User: The target is a DUF3127 domain-containing protein from Flavobacteriales.

Target sequence: MKNLEATGTIVRVLETEVRGENQFKTRKVHLKTEEEYPQTIELQFTQGNVTLLDGKKEGDKVKITYNLKGKEYTKDGNPLVFNTLQGWKIEKLA

Starting nanobody, numbered sequentially: QVQLVESGGGSVQAGGSLRLSCAASGYDDLDYSIAWFRQAPGKGDERVAVISIANGIPNYADSVKGRFTISQDNAKNTVYLQMNSLKPEDTALYYCASRDLSFPGEIYDNWGQGTQVTVSS

The predicted pose of the binder on its target:
């Protein structure tokens, strides 16, 4: 699912991680959603998009545009599903 | 749907060269890697080379360093394996596989059909 939007308040911005031999860059942000029953969600920004989180901090009200990605694979004969929220745009609202 | 299609296999004498191609389709971002694996008769799979599509960073198995080069052509969505100084022990079924780097773990979840490489002495 592409171009989804989440509005909320940043709880924390994690440090950029460089992962594995491919030197894959990812940076995670935790966002408390703006809704009747708030949820804390994790979004990742990847590769060059890690810089979009520069200057963002706890307490910032933002809108994040993201893709919902899922991956299915089999471990020991059992199906597993992993989900990630992959942000690619962030706008500070206040 | 993700698809990987190999080509370029064949027979060559020791010391010769071949270039394999892996045409990739069905990805909508660049957060993946393509690896070349080989399976020799009576042996398990060996990953010989991998390239990260977004940044172009390659990695090689020790058995092929200095002889094989993995590369990509962004315009054609194709990954190449240039195999030089081929040896009889390089004889194997070569196949490409892809991994989505935005998920943790070392899981290759899309696989090509393979192309045979035979190196005669």
């Amino acid at each position: 699912m592409k171009n989804l939007e989440a509005t909320g308040t940043i709880v924390r911005v994690l440090e950029t991680e460089v992962r594995g031999e491919n030197q894959f860059k990812t940076r995670k942000v935790h966002l408390k959603t703006e809704e009747e029953y708030p949820q804390t969600i994790e979004l990742q920004f990847t590769q060059g998009n890690v810089t979009l989180l520069d200057g963002k901090k706890e307490g910032d009200k933002v809108k994040i545009t993201y893709n919902l990605k899922g991956k299915e694979y089999t471990k020991d004969g059992n199906p597993l599903v992993f989900n990630t929220l992959q942000g690619w745009k962030i706008e500070k609202l206040a | 749907q993700v698809q990987l299609v190999e080509s370029g296999g064949g027979s060559v004498q020791a010391g010769g060269s071949l270039r394999l191609s892996c045409a990739a389709s069905g990805y909508d971002d660049l957060d993946y890697s393509i690896a070349w694996f080989r399976q020799a008769p009576g042996k398990g799979d060996e990953r010989v080379a991998v390239i990260s599509i977004a940044n172009g960073i390659p990695n090689y198995a020790d058995s092929v360093k200095g002889r094989f080069t993995i590369s990509q052509d962004n315009a054609k969505n194709t990954v190449y394996l240039q195999m030089n100084s081929l040896k009889p022990e390089d004889t194997a079924l070569y196949y490409c596989a892809s991994r989505d780097l935005s998920f943790p773990g070392e899981i290759y979840d899309n696989w090509g059909q393979g192309t045979q490489v035979t190196v005669s002495s």

Advisor: Every structure and binding effect here is inferred by computation, not observed.

User: The binder's Phe103, in CDR3, rests on the target's Lys69, Gly70, Lys71, Phe82, Asn83 and Thr84. True or false: Phe103→Leu is predicted to favor binding.

Advisor: False; it is predicted to disfavor binding, and the starting design stays. The mutant has no reliable pose, so its contacts are unknown. Leucine is still hydrophobic, but may fit these strands less well than a flat ring.

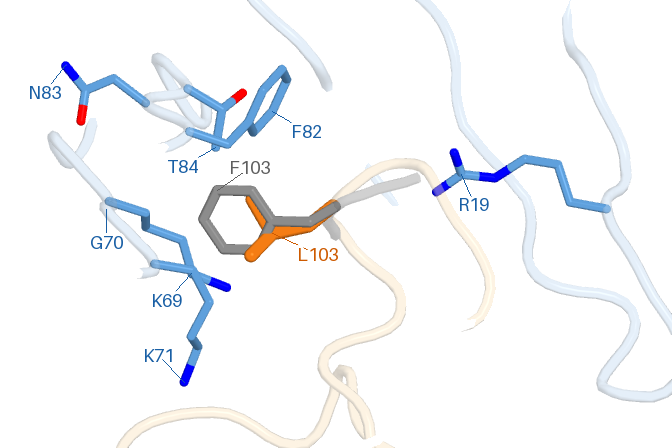
Phe103→Leu near the target's Lys69, Gly70, Lys71 and Phe82, with the old side chain gray, the new one orange and target residues blue. Only one of the repeated predictions is pictured each time, with dashes for its possible hydrogen bonds; some don't hold up in repeat predictions, and the text doesn't count them.

User: Is predicted binding gained or reduced with Phe103→Glu plus Pro104→Gly? The neighboring proline only grazes the target's Arg19.

Advisor: Greatly reduced, so neither is kept. Again the pose is uncertain. Glutamate puts a charge where a ring packed, and glycine may loosen CDR3, but their effects can't be separated.

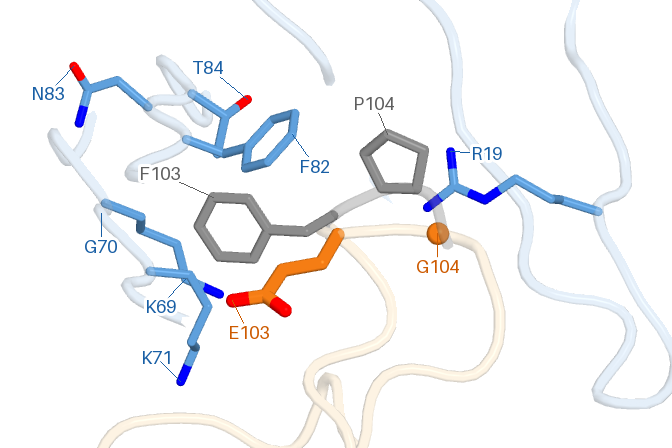
Phe103→Glu and Pro104→Gly laid onto the earlier design's pose, near the target's Arg19, Lys69, Lys71 and Phe82.

User: Would you call Phe103→Ile, on that same patch, a predicted gain or loss?

Advisor: Seemingly a loss, and it is dropped. No dependable pose emerges. With leucine also falling short, hydrophobicity alone appears insufficient here.

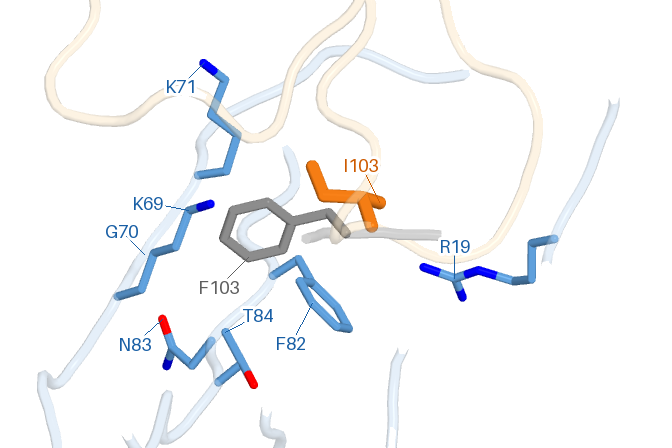
Phe103→Ile near the target's Lys69, Gly70, Lys71 and Phe82.

User: Leu101 in CDR3 lies against the target's Asn22 and Phe24, and its backbone hydrogen-bonds to Arg19. Is Leu101→Ile bad news for binding?

Advisor: Yes, predicted binding suffers, so leucine stays. The mutant can't be placed with confidence. Isoleucine is the same size but branches nearer the backbone, so shape may matter.

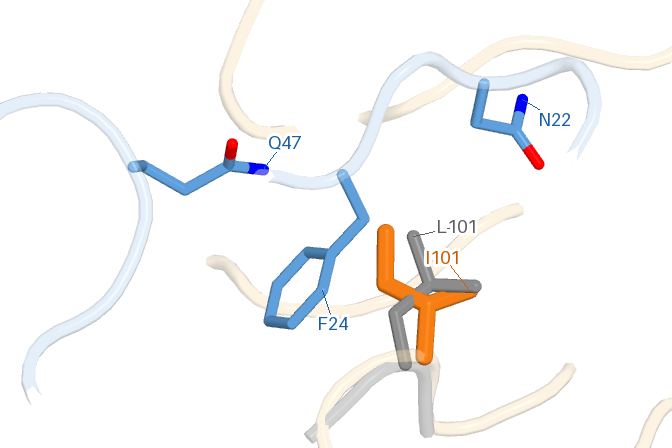
Leu101→Ile near the target's Asn22, Phe24 and Gln47.

User: Ala54 in CDR2 touches the target's Gln47, and Ile107 in CDR3 leans on its Tyr73. True or false: Ala54→Ser with Ile107→Glu would favor binding.

Advisor: True, as predicted, and this becomes the best design so far. Ser54 keeps its packing on Gln47 and adds a hydrogen bond to it. Glu107 merely brushes the target's Lys71, while the binder's Glu106 no longer sits near the like-charged target Glu21. The added bond and eased repulsion could both help; neither replacement can be credited alone.

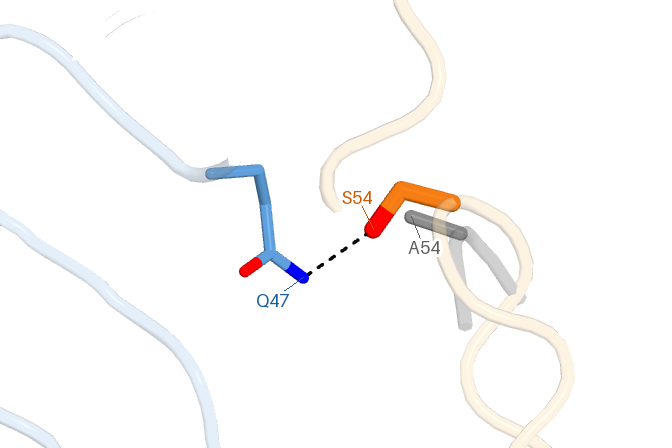
Ala54→Ser beside the target's Gln47.

User: Gly105 in CDR3 has no lasting contact with the target. Is predicted binding gained or reduced with Gly105→Ile?

Advisor: Neither; it is about unchanged, so glycine stays. Ile105 does pack against the target's Lys71, Tyr73 and Phe82, and the contacts don't explain why that brings no benefit.

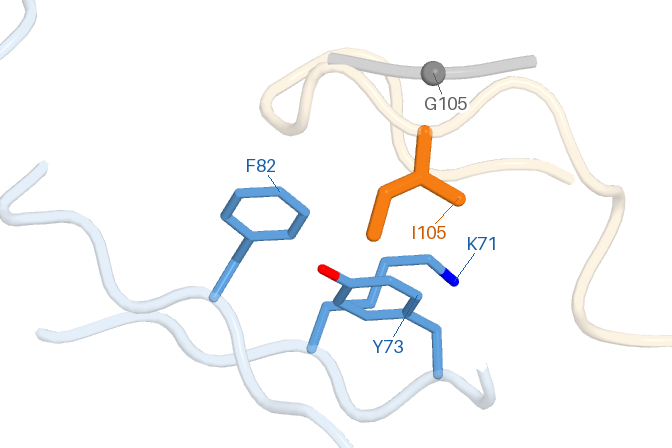
Gly105→Ile beside the target's Lys71, Tyr73 and Phe82.

User: Asn59 in CDR2 touches the target's Glu21 and hydrogen-bonds to its backbone, while Phe103 still covers its patch. Is Asn59→Arg with Phe103→Trp a gain or a loss, in your view?

Advisor: Seemingly a large loss in predicted binding, and both are discarded. Arg59 keeps the same contacts without forming a salt bridge. Trp103 lies on the target's Lys71, Tyr73 and Phe82, leaving Lys69, Gly70 and Thr84, and the binder's Ile57 comes off target Gln23. The larger ring may not fit, though arginine could share the blame.

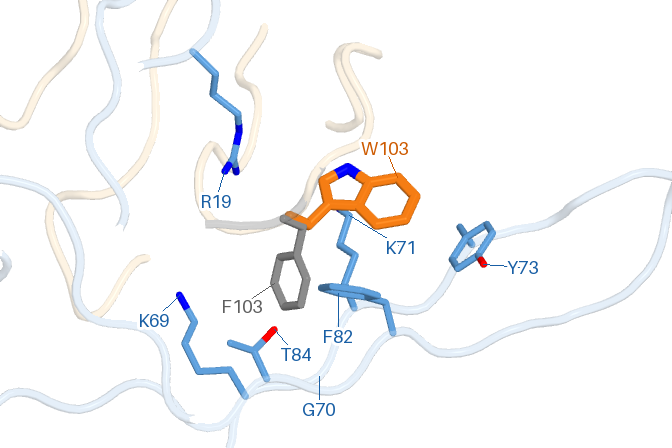
Phe103→Trp near the target's Lys69, Lys71, Tyr73 and Phe82.

User: Ser52 in CDR2 sits against the target's Asn22, and Gly105 still has no steady partner. Is Ser52→Ala with Gly105→Ile bad news?

Advisor: No, good news: predicted binding rises, making this the best design so far. Ala52 stays on Asn22, and Ile105 again meets the target's Lys71, Tyr73 and Phe82. The binder's Ile57 gains packing and a backbone hydrogen bond with Asn22, while its Leu101 leaves that residue. Since Gly105→Ile alone was neutral, the gain probably comes from Ala52 or the combination, perhaps by letting CDR2 settle against the target's loop.

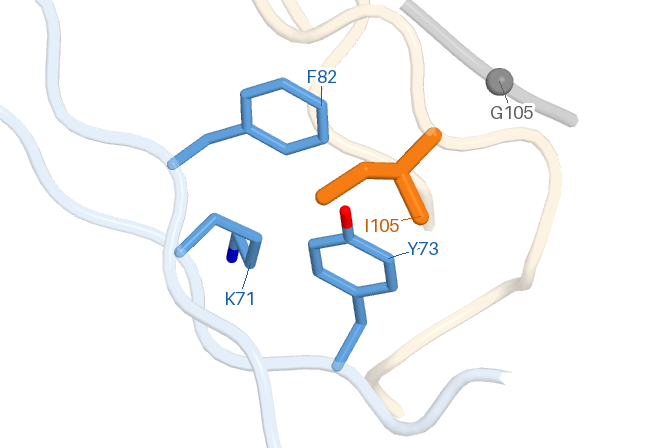
Gly105→Ile beside the target's Lys71, Tyr73 and Phe82.

User: Leu30 in CDR1 makes no consistent target contact. True or false: Leu30→Asn would favor binding.

Advisor: False; predicted binding is essentially unaffected, and leucine stays. Asn30 doesn't engage the target either, which probably explains the tolerance.

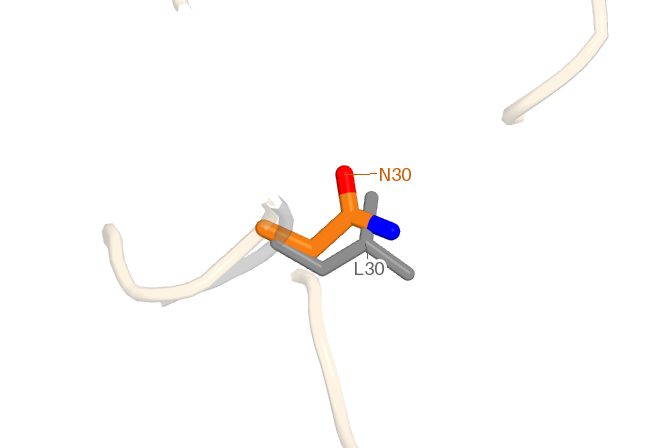
Leu30→Asn, with no target residue close enough to draw.

User: Ser33, also in CDR1, likewise lacks a steady contact. Is binding gained or reduced with Ser33→Ala?

Advisor: Gained, in the prediction, and the mutant is now the best design so far. Ala33 has no steady contact itself, but the binder's Asn55 gains a hydrogen bond to the backbone of target Gln23, and its Ser102 now touches target Phe24. The effect looks indirect, perhaps through how the binding loops sit together.

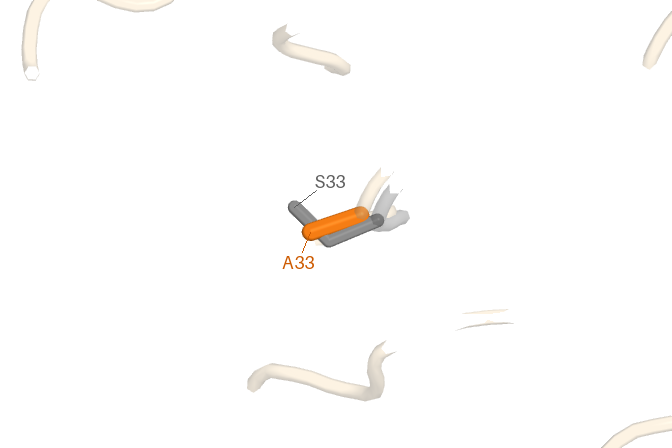
Ser33→Ala, with no target residue close enough to draw.

User: Asp100 in CDR3 forms a salt bridge with the target's Lys69. Would you call Asp100→Gln a gain or a loss?

Advisor: Seemingly a loss of predicted binding, so aspartate stays. Neutral Gln100 scarcely reaches Lys69, and the binder's Ser102 slips off target Phe24. That lysine likely prefers a negatively charged partner.

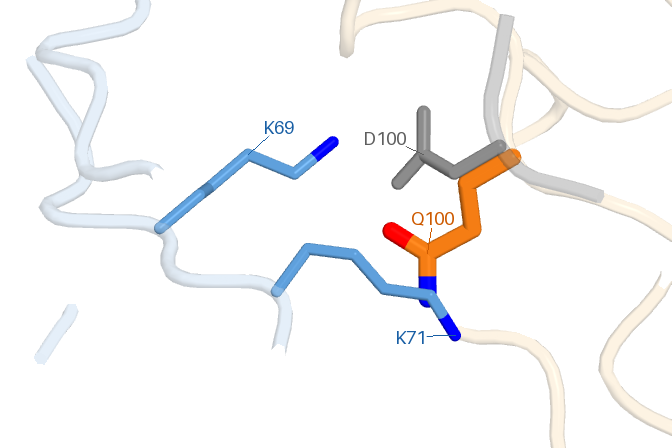
Asp100→Gln near the target's Lys69 and Lys71.

User: Asp31 in CDR1 packs against the target's Phe24 and Thr46 and hydrogen-bonds to Thr46 and Gln86. Is Asp31→Ser bad news?

Advisor: Yes, predicted binding suffers badly, and it is dropped. Ser31 retains only the bond to Gln86. Serine is probably too short, with too few hydrogen-bond acceptors, to span these strand residues as a carboxylate does.

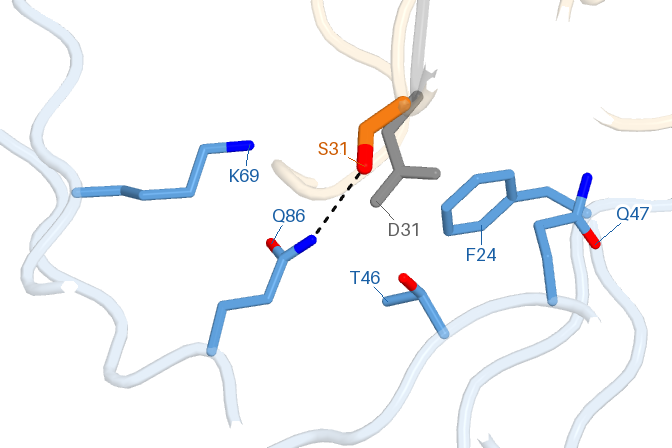
Asp31→Ser near the target's Phe24, Thr46 and Gln86.

User: Val50 in CDR2 just skims the target's Glu21 and Asn22. True or false: Val50→Ile would favor binding.

Advisor: True by prediction, and it becomes the best design so far. Ile50 packs on Glu21, and the binder's Asn59 now hydrogen-bonds to that glutamate's side chain. Farther off, the binder's Glu107 gains a backbone hydrogen bond to target Lys71 and packing on Tyr73. The extra carbon plausibly fills a small gap beside the target's loop.

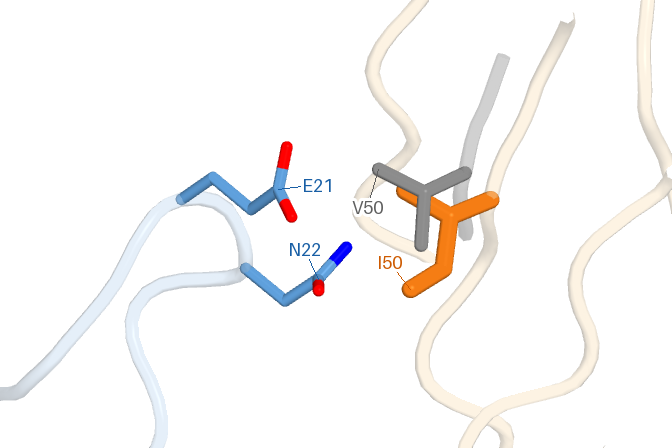
Val50→Ile beside the target's Glu21 and Asn22.

User: Asp29 in CDR1 makes a salt bridge to the target's Lys69, and Ile51 in CDR2 hardly touches its Asn22. Is binding gained or reduced with Asp29→Gly plus Ile51→Arg?

Advisor: Predicted binding is reduced, and neither is kept. Gly29 loses the bridge, though the binder's Asp31 picks one up with Lys69. Arg51 remains marginal, while the binder's Ile50, Ser54 and Asn55 lose, respectively, packing on target Glu21, packing on Gln47 and the bond to Gln23. Either the missing charge or a disturbed CDR2 could be responsible.

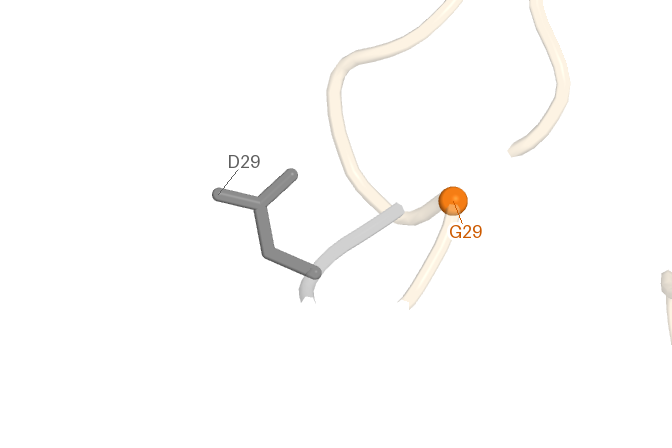
Asp29→Gly, with the old binder laid onto the new pose and no target residue close enough to draw.

User: Phe103 now covers the target's Lys69, Gly70, Lys71, Phe82 and Thr84. Is Phe103→Val a gain or a loss, in your view?

Advisor: Seemingly a predicted loss, so phenylalanine stays. Val103 reaches only Lys71 and Phe82. The binder's Asp100 gains a salt bridge to Lys71, but its Glu107 loses the backbone bond there. Taken together, the replacements at 103 suggest a site fitted to phenylalanine's size and flatness.

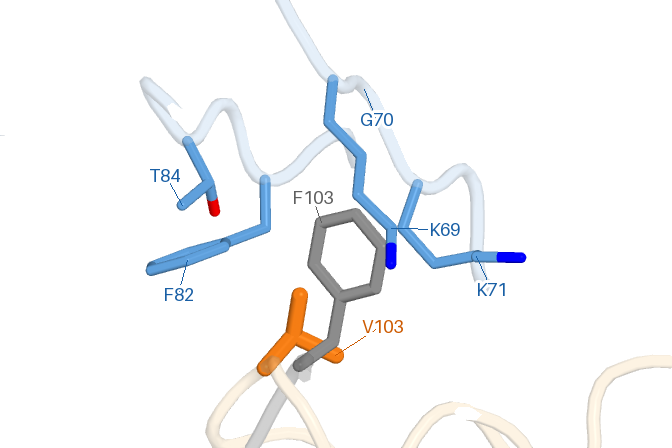
Phe103→Val near the target's Lys69, Gly70, Lys71, Phe82 and Thr84.

User: Ser102 in CDR3 touches the target's Phe24, hydrogen-bonds to Lys69, and bonds through its backbone to Gln44. Is Ser102→Pro bad news?

Advisor: Yes, predicted binding falls sharply, and serine stays. Pro102 keeps the Phe24 and Gln44 contacts but has no hydroxyl for Lys69. The binder's Asp100 also loses its bridge to that lysine, and Ile50 leaves target Glu21. Both the missing hydroxyl and proline's rigid ring may contribute.

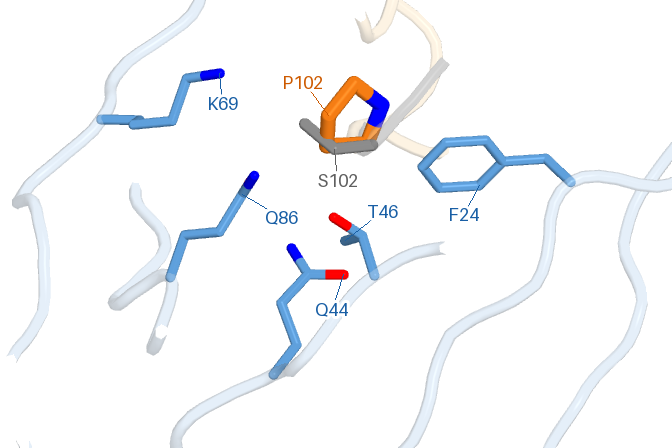
Ser102→Pro near the target's Phe24, Gln44 and Lys69.

User: Asn59 packs on and hydrogen-bonds to the target's Glu21, and Ser102 has the contacts just described. True or false: Asn59→Met with Ser102→Thr would favor binding.

Advisor: False; the pair is predicted to disfavor it strongly and is discarded. Met59 keeps the packing but loses the bond. Thr102 still bonds to the target's Gln44 and Lys69 and adds a backbone bond to Arg19, yet leaves Phe24. CDR3 gains some packing, while the binder's Ile50, Asn55 and Ile57 lose contacts along the target's Glu21–Gln23 loop. The lost amide or threonine's added bulk could be at fault.

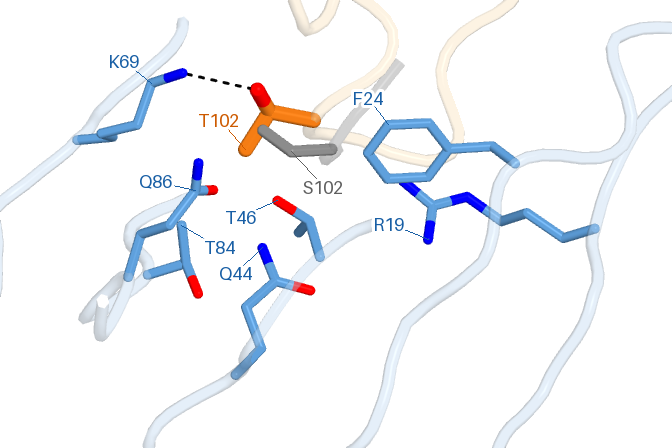
Ser102→Thr near the target's Arg19, Phe24, Gln44 and Lys69.

User: Leu101 now rests only on the target's Phe24. Is binding gained or reduced with Leu101→Phe?

Advisor: Greatly reduced, by prediction, so leucine stays. Phe101 touches Phe24 and Asn22 and makes a backbone bond to target Arg19, and Asp100 gains a bridge to target Lys71. However, the binder's Ile50 and Asn55 lose contacts with the target's loop, and Asn59 trades Glu21's side chain for its backbone. The ring may nudge that loop away from CDR2. As with isoleucine, leucine's shape seems the better fit.

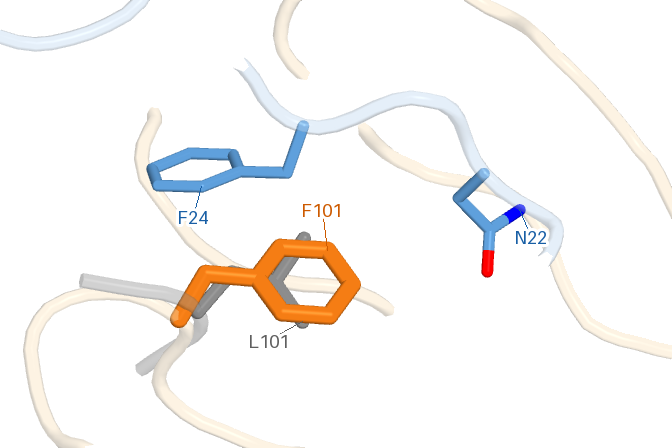
Leu101→Phe beside the target's Asn22 and Phe24.

User: Which design is best overall?

Advisor: The one carrying Ser33→Ala, Val50→Ile, Ser52→Ala, Ala54→Ser, Gly105→Ile and Ile107→Glu. It is predicted to bind far better than the start, with a confidently modelled interface.

Its sequence is: QVQLVESGGGSVQAGGSLRLSCAASGYDDLDYAIAWFRQAPGKGDERVAIIAISNGIPNYADSVKGRFTISQDNAKNTVYLQMNSLKPEDTALYYCASRDLSFPIEEYDNWGQGTQVTVSS

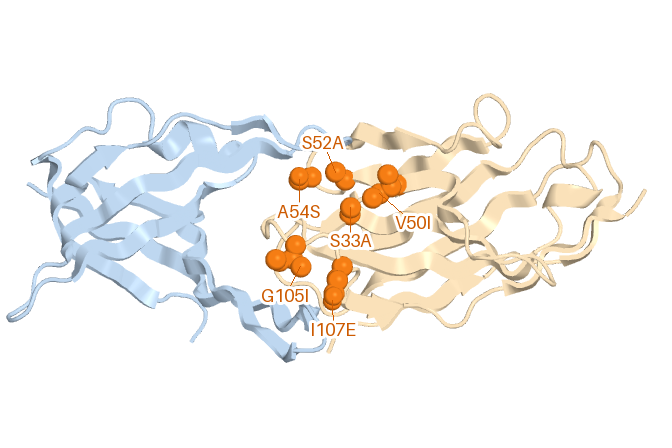
The whole final complex, with the target pale blue, the binder pale orange and side chains that differ from the start as orange spheres.

User: What does this target want from a binder?

Advisor: On the target's strands, the predictions favor a precisely fitted CDR3: phenylalanine at 103 across Lys69, Gly70, Lys71, Phe82 and Thr84, leucine at 101 against Phe24, and a small serine at 102 bonding to Lys69. They favor aspartate at binder position 31 for the target's Thr46 and Gln86, and at 100 for its Lys69. The binder's Asp29 and Asp109 also pair with target lysines, and its Arg47 with target Glu21, though none is tested alone.

Along the target's Glu21–Gln23 loop, they favor close CDR2 packing from isoleucine at 50, apparently helped by alanine at 33 and 52, with Asn59 supplying a hydrogen bond. The binder's Ser54, Ile105 and Glu107 suit their surroundings but improve predicted binding only as parts of paired replacements.

They argue against aliphatic substitutes for the binder's Phe103, reshaping Leu101, proline at 102 and removing the carboxylates at 31 or 100. Extra contacts in one place don't ensure a predicted gain, especially when CDR2 loses its hold on the target's loop.